Mutations in an antibody Fv against a DUF551 domain-containing protein

The surface covered by the Fv is a patch of loops and short stretches of strand on a DUF551 domain-containing protein from Enterobacterales. VH lies over acidic side chains interspersed with leucines, while VL covers a neighbouring, mostly polar loop.

Target sequence: MEWIKCSERMPEDRSGVLLWDADLEEVISGHYSHKTQLFYHHGHLIENEITHWCMPPQPEFFKLVVASN

Starting Fv: VH: EVQLVQSGAEVKKPGASVKVSCKASGYTFTYHYIHWVRQAPGQGLEWIGGIYTYKGKTKYRRKFQGRVTMTADTSTSTVYMELSSLRSEDTAVYYCTRINDSDSGPAFKYWGQGTLVTVSS VL: DVQVTQSPSSLSASVGDRVTITCRSSQSVQRSYGNNFLSWYLHKPGKAPQLLIYGASFRASGVPDRFSGSGSGTDFTLTISSLQPEDFATYYCLQTYSLPFTFGQGTKVEIK

Co-folded model of the target and the binder:
């Protein structure tokens, strides 16, 4: 899981990402709108400071099978 | 429908404190800030601050820092604004308000009915 | 802080007049994709403020089409195309681009 600083790069428009809410000190899910330059959670504007984001990790399966080759 | 219902008018003496309530309904209380705006007689509208009702995170305009305290009670969907060390210039109508969910930028769409606070000797 | 200045401070007008009110911010309140974080409100004594325009130019639900907003960046205008008796009130612009949120000083529209 690679956390990306919003100061370095923003997420793709409206893609589902994990966000670090610096005011709450919590991870929340949401998206970034390039139109508004704001973050949203369940369609609601996030008024807190978002400092980092990352792509959600995908479930891991079949990984052990591939490694045996 | 979104509704914000405030407590009744208050009369206070200088140096006292006042606590105004704002009961919210018609939306998910913990997903939004509640902001406070006031208007003193003969003056314009002034933003005081806001509280994010999840965990009670607050942001205050600098001139009120140290005199204002906002709290939230999620079990009653109610926000409180307390202003201490009252002065005559704190006489105003106090409104709670919430932004719209618009993707065109935040604006104060929902307003409480207002609470008159009078500070007089 | 972003300062917001309205002009005029007051005006007198008759029913049917076209009214324009301007709002100027001390720095741009426009995001890079063109959205302006500027809204307009109507306020009458004894009543809560009423949102008229958000995003500089979008009319709020239930607001008559005689109200329109325009402008971008730092310069914004509210226009009432044909003033009605219920439109005599004080009007405010608000920037929500950055904290603290700041209102203009207000424009009182009075009956001539």

All structures and outcomes here are computed, so each verdict reflects a predicted interface and not a measured affinity. Numbering is sequential along each chain. Antibody residues carry the prefix VH or VL, and unprefixed residues belong to the target. Each mutant is compared with its parent, the best design up to that point.

In the starting model, VH Tyr33 and VH His35 in CDR-H1 meet target Glu47, and the tyrosine also hydrogen-bonds to Asn48. In CDR-H2, VH Lys55 and VH Lys59 form salt bridges with Glu26 and Asp23, respectively. CDR-H3 reaches Leu45, and CDR-L1 follows the target from His34 to Leu38.

The first mutant combines VH Tyr52→Phe and VH Tyr54→Arg in CDR-H2, VH Ile99→Ala in CDR-H3 and VL Tyr33→Phe in CDR-L1, and is predicted to bind worse. In the parent, both CDR-H2 tyrosines rest against Leu24, VH Tyr54 hydrogen-bonds to Glu26, VH Ile99 covers Leu45 and Glu47, and VL Tyr33 hydrogen-bonds to His34. The mutant cannot be placed reliably on the target, so the loss of hydroxyls and nonpolar bulk is only a possible explanation.

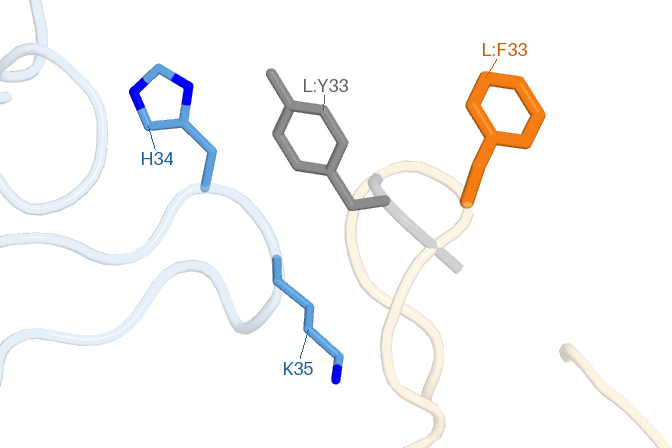
VL Tyr33→Phe is overlaid on the parent's pose beside His34 and Lys35, with the old side chain gray, the new one orange and target residues blue. Throughout, dashed lines are the polar contacts of just the one model drawn; some don't hold up in repeat predictions, and the text doesn't count them.

With VH Tyr33→Asn and the CDR-L1 mutations VL Arg31→Asp, VL Tyr33→Arg and VL Phe37→Glu, predicted affinity decreases sharply. The mutant gives up the aromatic rings that lay against Glu47 and Asn48, His34 and Lys35, and Thr36 and Leu38. Its binding geometry is uncertain, but new carboxylates may also be unwelcome on an already acidic target.

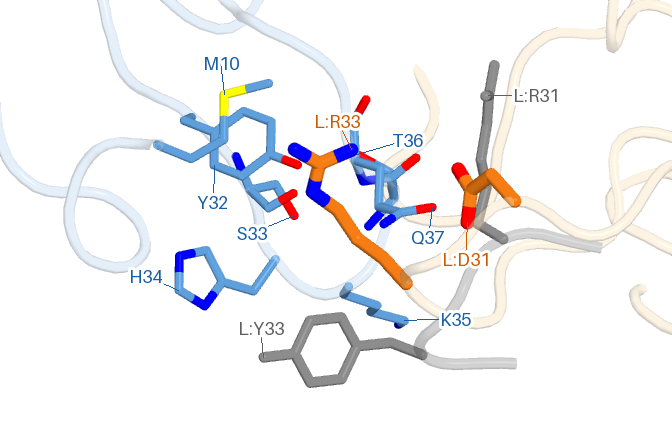
VL Tyr33→Arg and VL Arg31→Asp are overlaid on the parent's pose near the target segment from Tyr32 to Gln37.

Pairing VH Tyr33→Ala with VH Asp103→Gly in CDR-H3 is predicted to impair binding severely. VH Asp103 only grazes Lys35, Thr36 and Tyr40 in the parent, whereas VH Tyr33 provides packing and a hydrogen bond that alanine cannot reproduce. The tyrosine is the likelier cause, although glycine could loosen the loop and no dependable complex emerges.

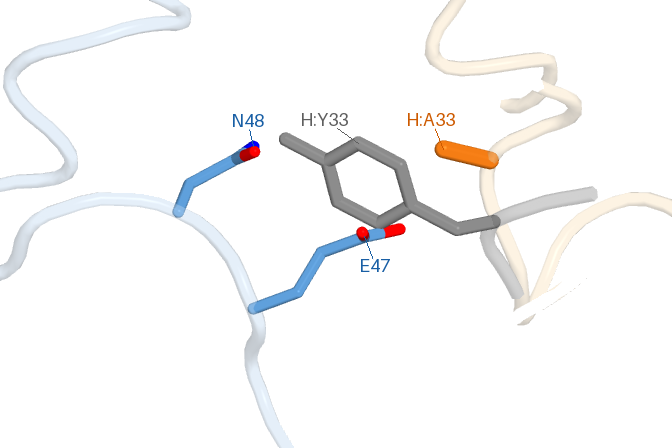
VH Tyr33→Ala is shown with target Glu47 and Asn48.

VL Arg31→Tyr with VL Phe37→Leu leaves predicted affinity about the same. The new tyrosine lies against Gln37 and Leu38, where arginine met Thr36 and Gln37, while the leucine makes no lasting contact. Neighbouring CDR-L1 contacts with Lys35 also disappear. One ring may be standing in for another at Leu38. The starting design remains the parent.

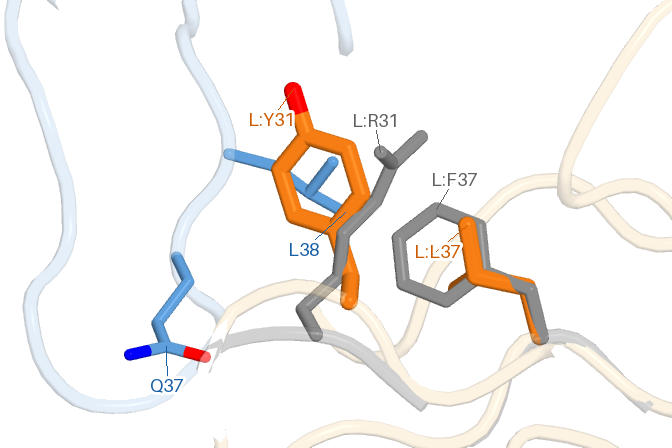
VL Arg31→Tyr and VL Phe37→Leu appear beside Gln37 and Leu38, with the parent overlaid on the mutant's pose.

A mutant carrying VH Tyr31→Ser in CDR-H1, VH Ser102→Tyr and VH Ser104→Pro in CDR-H3, and VL Tyr33→Leu is predicted to bind better. Where VH Ser102 hardly reached Tyr40, the tyrosine lies against Tyr40 and Gly43 and hydrogen-bonds to the Gly43 backbone. VL Leu33 gives up the hydrogen bond to His34 but nestles against His34 and Gln37, bonding to the latter through its own backbone. VH Ser31 keeps the contact with His44, and VH Pro104 remains peripheral. The longer reach of VH Tyr102 plausibly helps, though no mutation is isolated. All four are carried forward.

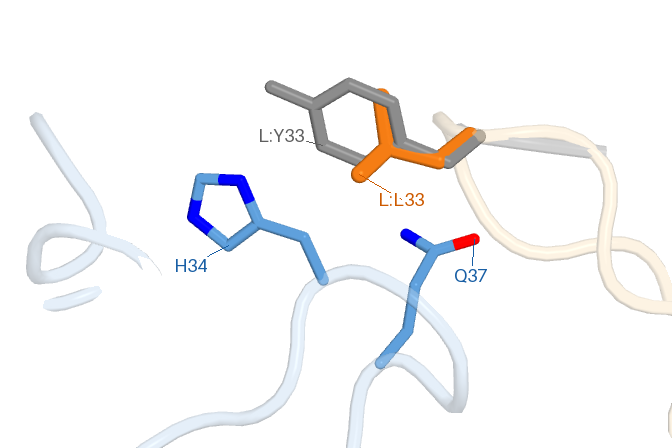
VL Tyr33→Leu appears beside His34 and Gln37, with the parent overlaid on the mutant's pose.

The reversions VH Tyr102→Ser and VL Leu33→Tyr make the Fv less likely to bind, by the model. Serine merely brushes Thr36 and Tyr40 and loses Gly43. The restored VL tyrosine keeps the His34 contact and the backbone bond to Gln37, but no longer packs against that glutamine. At least one of the reverted positions therefore contributes to the parent's predicted advantage.

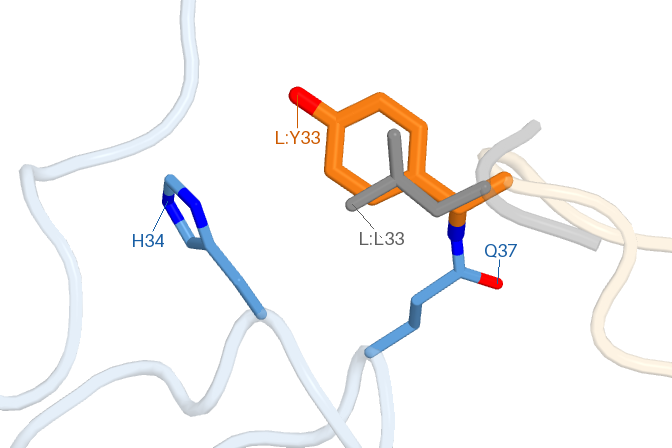
VL Leu33→Tyr is shown with target His34 and Gln37.

Combining VH Tyr33→Val, VH His35→Asp, VH Tyr52→Ala and, in CDR-H3, VH Asp101→Ser greatly decreases predicted affinity. In the parent, VH Asp101 hydrogen-bonds to His44 and the Leu45 backbone, while the other three residues engage Glu47, Asn48 and Leu24. The model finds no convincing arrangement for the mutant. Shorter side chains probably forfeit much of this network, and VH Asp35 would put a negative charge beside Glu47.

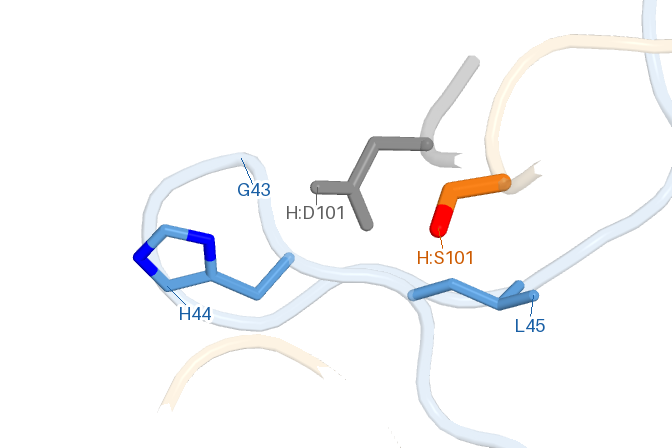
VH Asp101→Ser is shown with target Gly43, His44 and Leu45.

The mutant with VH Tyr33→Leu and VH Tyr102→Ala is predicted to bind far worse. It removes the rings and hydroxyls that face Glu47 and Asn48 at one site and Tyr40 and Gly43 at another. Leucine is hydrophobic but offers neither a flat face nor a side-chain hydrogen bond. The new contacts are unresolved, and the two losses cannot be separated.

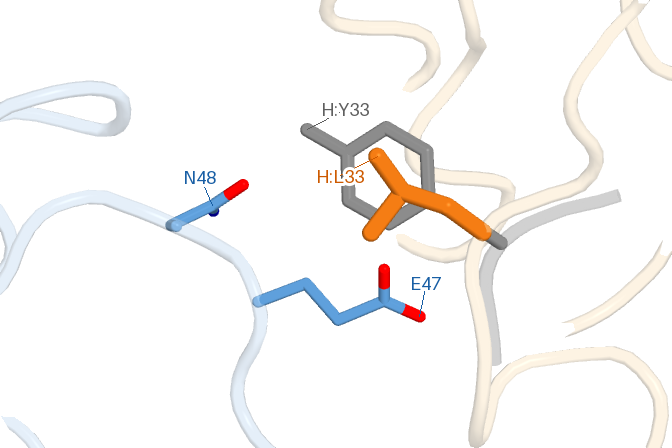
VH Tyr33→Leu is shown with target Glu47 and Asn48.

Together, VH Tyr33→Arg, VH His35→Phe, VL Ser32→Arg and VL Leu33→Tyr are predicted to impair binding greatly. The first three replace hydrogen-bond partners of Asn48, Glu47 and Gln37, respectively, and no trustworthy pose results. Arginine might seem a good match for Glu47, but any attraction appears insufficient to offset the other changes.

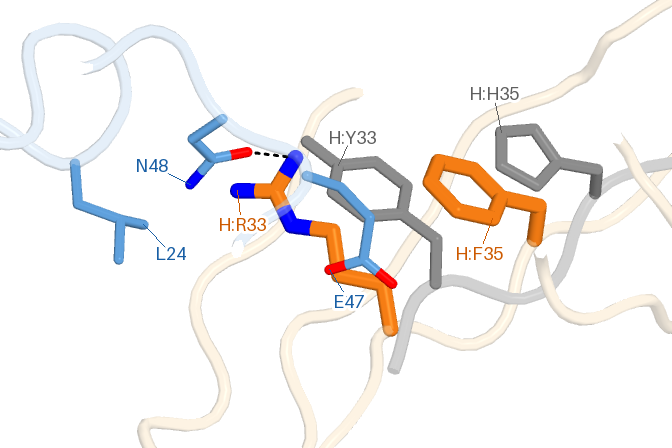
VH Tyr33→Arg and VH His35→Phe are shown with target Leu24, Glu47 and Asn48.

With VH Ile99→Lys and VH Pro106→Ala, both in CDR-H3, predicted affinity increases greatly. In this parent the isoleucine only skims Leu45 and Glu47. Lysine lies along both and forms a salt bridge with Glu47, its hydrocarbon stem and charged tip suiting a site where a leucine sits near an acid. Alanine loosens the contact that proline made with Leu38. Elsewhere, VH Tyr102 moves its hydrogen bond from Gly43 to target His31, and VL Arg31 gains one to the Gln37 backbone. The salt bridge is a plausible source of the gain, but the alanine may contribute by letting the loop adjust. Both mutations pass into the new parent.

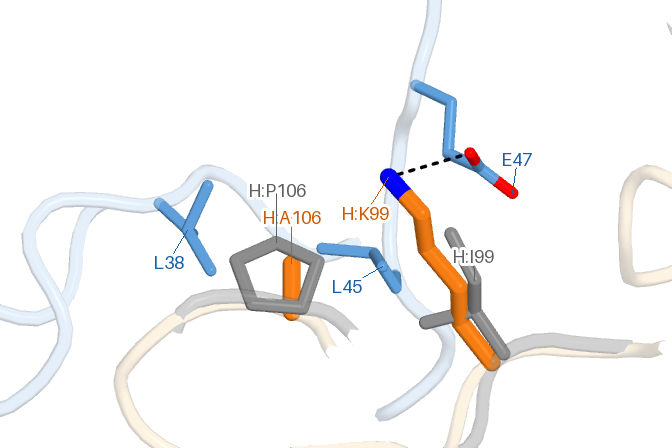
VH Ile99→Lys and VH Pro106→Ala are shown with target Leu38, Leu45 and Glu47.

Introducing VH Ser31→Tyr, VH Lys99→Leu, VH Tyr102→Asp and VL Leu33→Lys makes the Fv much less likely to bind, by the model. VH Leu99 still touches Leu45 and Glu47 but cannot form the salt bridge, and VH Asp102 has no stable partner. VL Lys33 holds Gln37 but loses His34, while VH Tyr31 still meets His44. The result fits a need for charge as well as packing at VH position 99, although the other losses confound that reading.

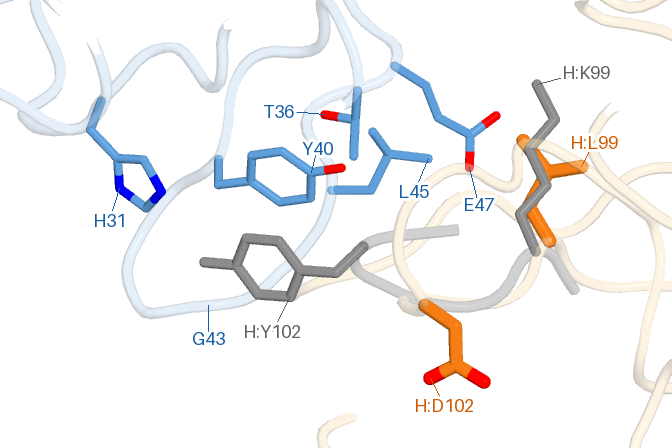
VH Lys99→Leu and VH Tyr102→Asp are shown with target His31, Tyr40, Gly43, Leu45 and Glu47.

For VH Tyr33→Arg, VH Asp101→Pro, VL Leu33→Ile and VL Asn35→Asp, predicted affinity decreases steeply. In the parent, VL Asn35 in CDR-L1 hydrogen-bonds to Gln37 and the Lys35 backbone, and aspartate lacks its amide donor. Proline likewise cannot replace the polar side chain of VH Asp101 at His44, and the tyrosine at Asn48 is gone. These remain inferences because the mutant's placement is unreliable.

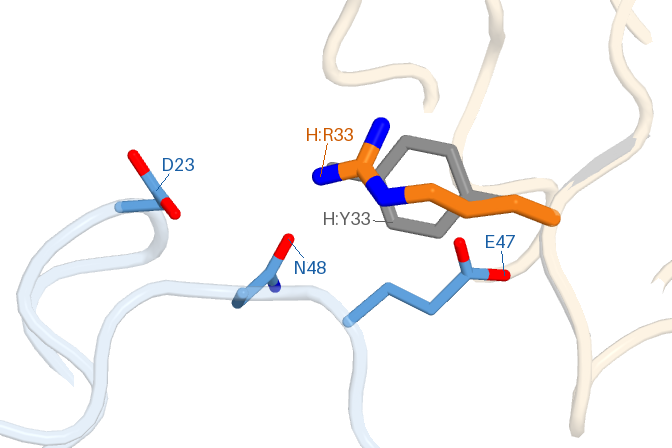
VH Tyr33→Arg is overlaid on the parent's pose near Asp23, Glu47 and Asn48.

An Fv with VH Tyr33→Arg and VH Asp103→Thr is predicted to bind much worse. The binder shifts on the target, and the arginine leaves Glu47 and Asn48 for a glancing contact with Asp23. Threonine finds no steady partner, VH Lys57 loses Asp23, and VH Pro104 loses Thr36. Since VH Asp103 was only marginally engaged, the result suggests that positive charge cannot replace the tyrosine ring.

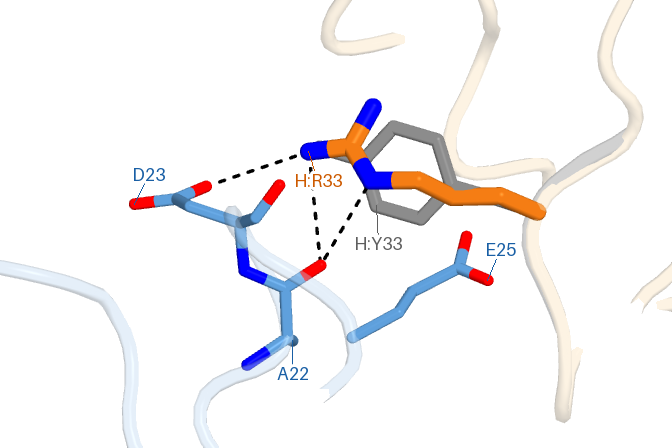
VH Tyr33→Arg appears near Ala22, Asp23 and Glu25, with the parent overlaid on the mutant's pose.

VH Lys59→Leu in CDR-H2 with VH Ala106→Lys in CDR-H3 is predicted to impair binding strongly. The first removes the charge that paired with Asp23. The second puts a long, charged side chain where alanine sat close to the nonpolar Leu38 and Leu45. Either could be costly, and the model offers no settled structure to distinguish them.

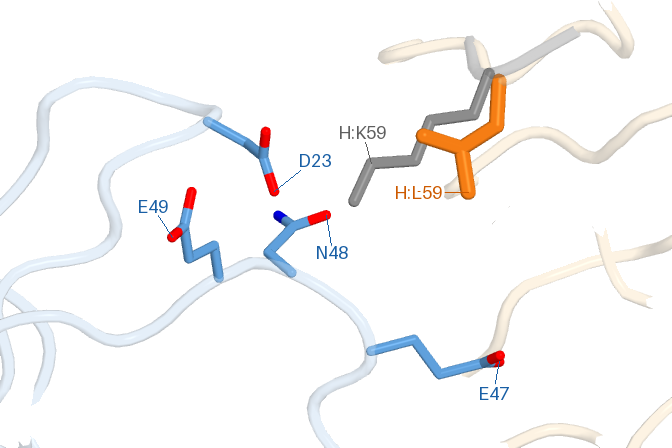
VH Lys59→Leu is overlaid on the parent's pose near Asp23, Glu47, Asn48 and Glu49.

When VH Asp101→Ile accompanies VL Phe37→Trp, predicted affinity decreases by a wide margin. Isoleucine touches Leu45 and bonds to Tyr40 through its backbone, but the hydrogen bonds to His44 and the Leu45 backbone are gone. VH His32 also loses His44, VH Tyr54 loses Leu24, and VH Tyr102 loses its bond to target His31. Tryptophan keeps Leu38 and adds Gln37, yet the extra packing apparently does not make up for these losses.

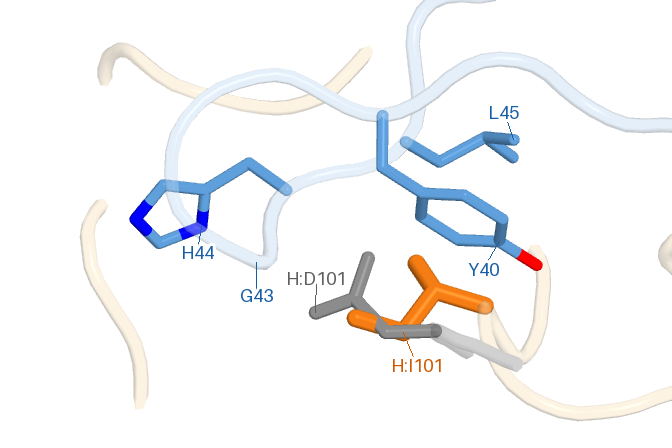
VH Asp101→Ile is shown with target Tyr40, Gly43, His44 and Leu45.

The mutant bearing VH Tyr102→Ser and VL Ser32→Thr is predicted to bind worse. Threonine preserves the CDR-L1 hydrogen bond to Gln37, whereas serine abandons target His31, Tyr40 and Gly43 and only brushes Thr36. VH Asp101 gains a backbone bond to Tyr40. The missing tyrosine is the probable cause, consistent with the other mutants that remove it.

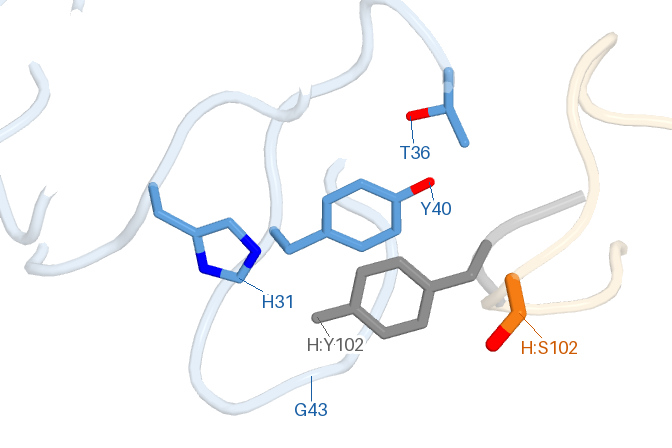
VH Tyr102→Ser is shown with target His31, Thr36, Tyr40 and Gly43.

The best design overall carries VH Tyr31→Ser, VH Ile99→Lys, VH Ser102→Tyr, VH Ser104→Pro, VH Pro106→Ala and VL Tyr33→Leu. It is predicted to bind far better than the starting Fv, and its interface is modelled with confidence.

Final Fv: VH: EVQLVQSGAEVKKPGASVKVSCKASGYTFTSHYIHWVRQAPGQGLEWIGGIYTYKGKTKYRRKFQGRVTMTADTSTSTVYMELSSLRSEDTAVYYCTRKNDYDPGAAFKYWGQGTLVTVSS VL: DVQVTQSPSSLSASVGDRVTITCRSSQSVQRSLGNNFLSWYLHKPGKAPQLLIYGASFRASGVPDRFSGSGSGTDFTLTISSLQPEDFATYYCLQTYSLPFTFGQGTKVEIK

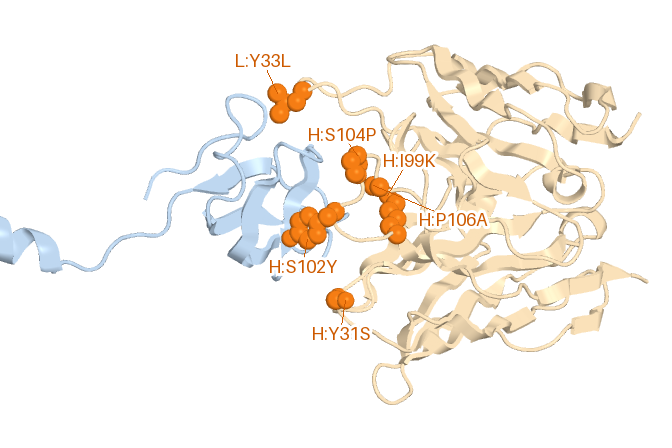
The final complex is shown with the target pale blue, the Fv pale orange and side chains that differ from the start as orange spheres.

The predictions favor a binder that surrounds target Glu47 with a lysine at VH 99, a histidine at VH 35 and a tyrosine at VH 33 that also bonds to Asn48. In CDR-H3 they favor aspartate at VH 101 for His44 and the Leu45 backbone, and tyrosine at VH 102 to span target His31, Tyr40 and Gly43. The preferred CDR-H2 sets tyrosines against Leu24 and lysines against Asp23 and Glu26. The preferred CDR-L1 offers hydrogen-bonding groups around Gln37, leucine at VL 33 and an aromatic ring near Leu38.

Every mutant that replaces VH Tyr33 or VH Asp101 is predicted to bind far worse. The predictions also argue against shortening VH Tyr102, removing the charge of VH Lys59 or VH Lys99, adding acids near Glu47 or in CDR-L1, and placing lysine at VH 106. Because every mutant carries several mutations, these preferences for individual positions remain inferences.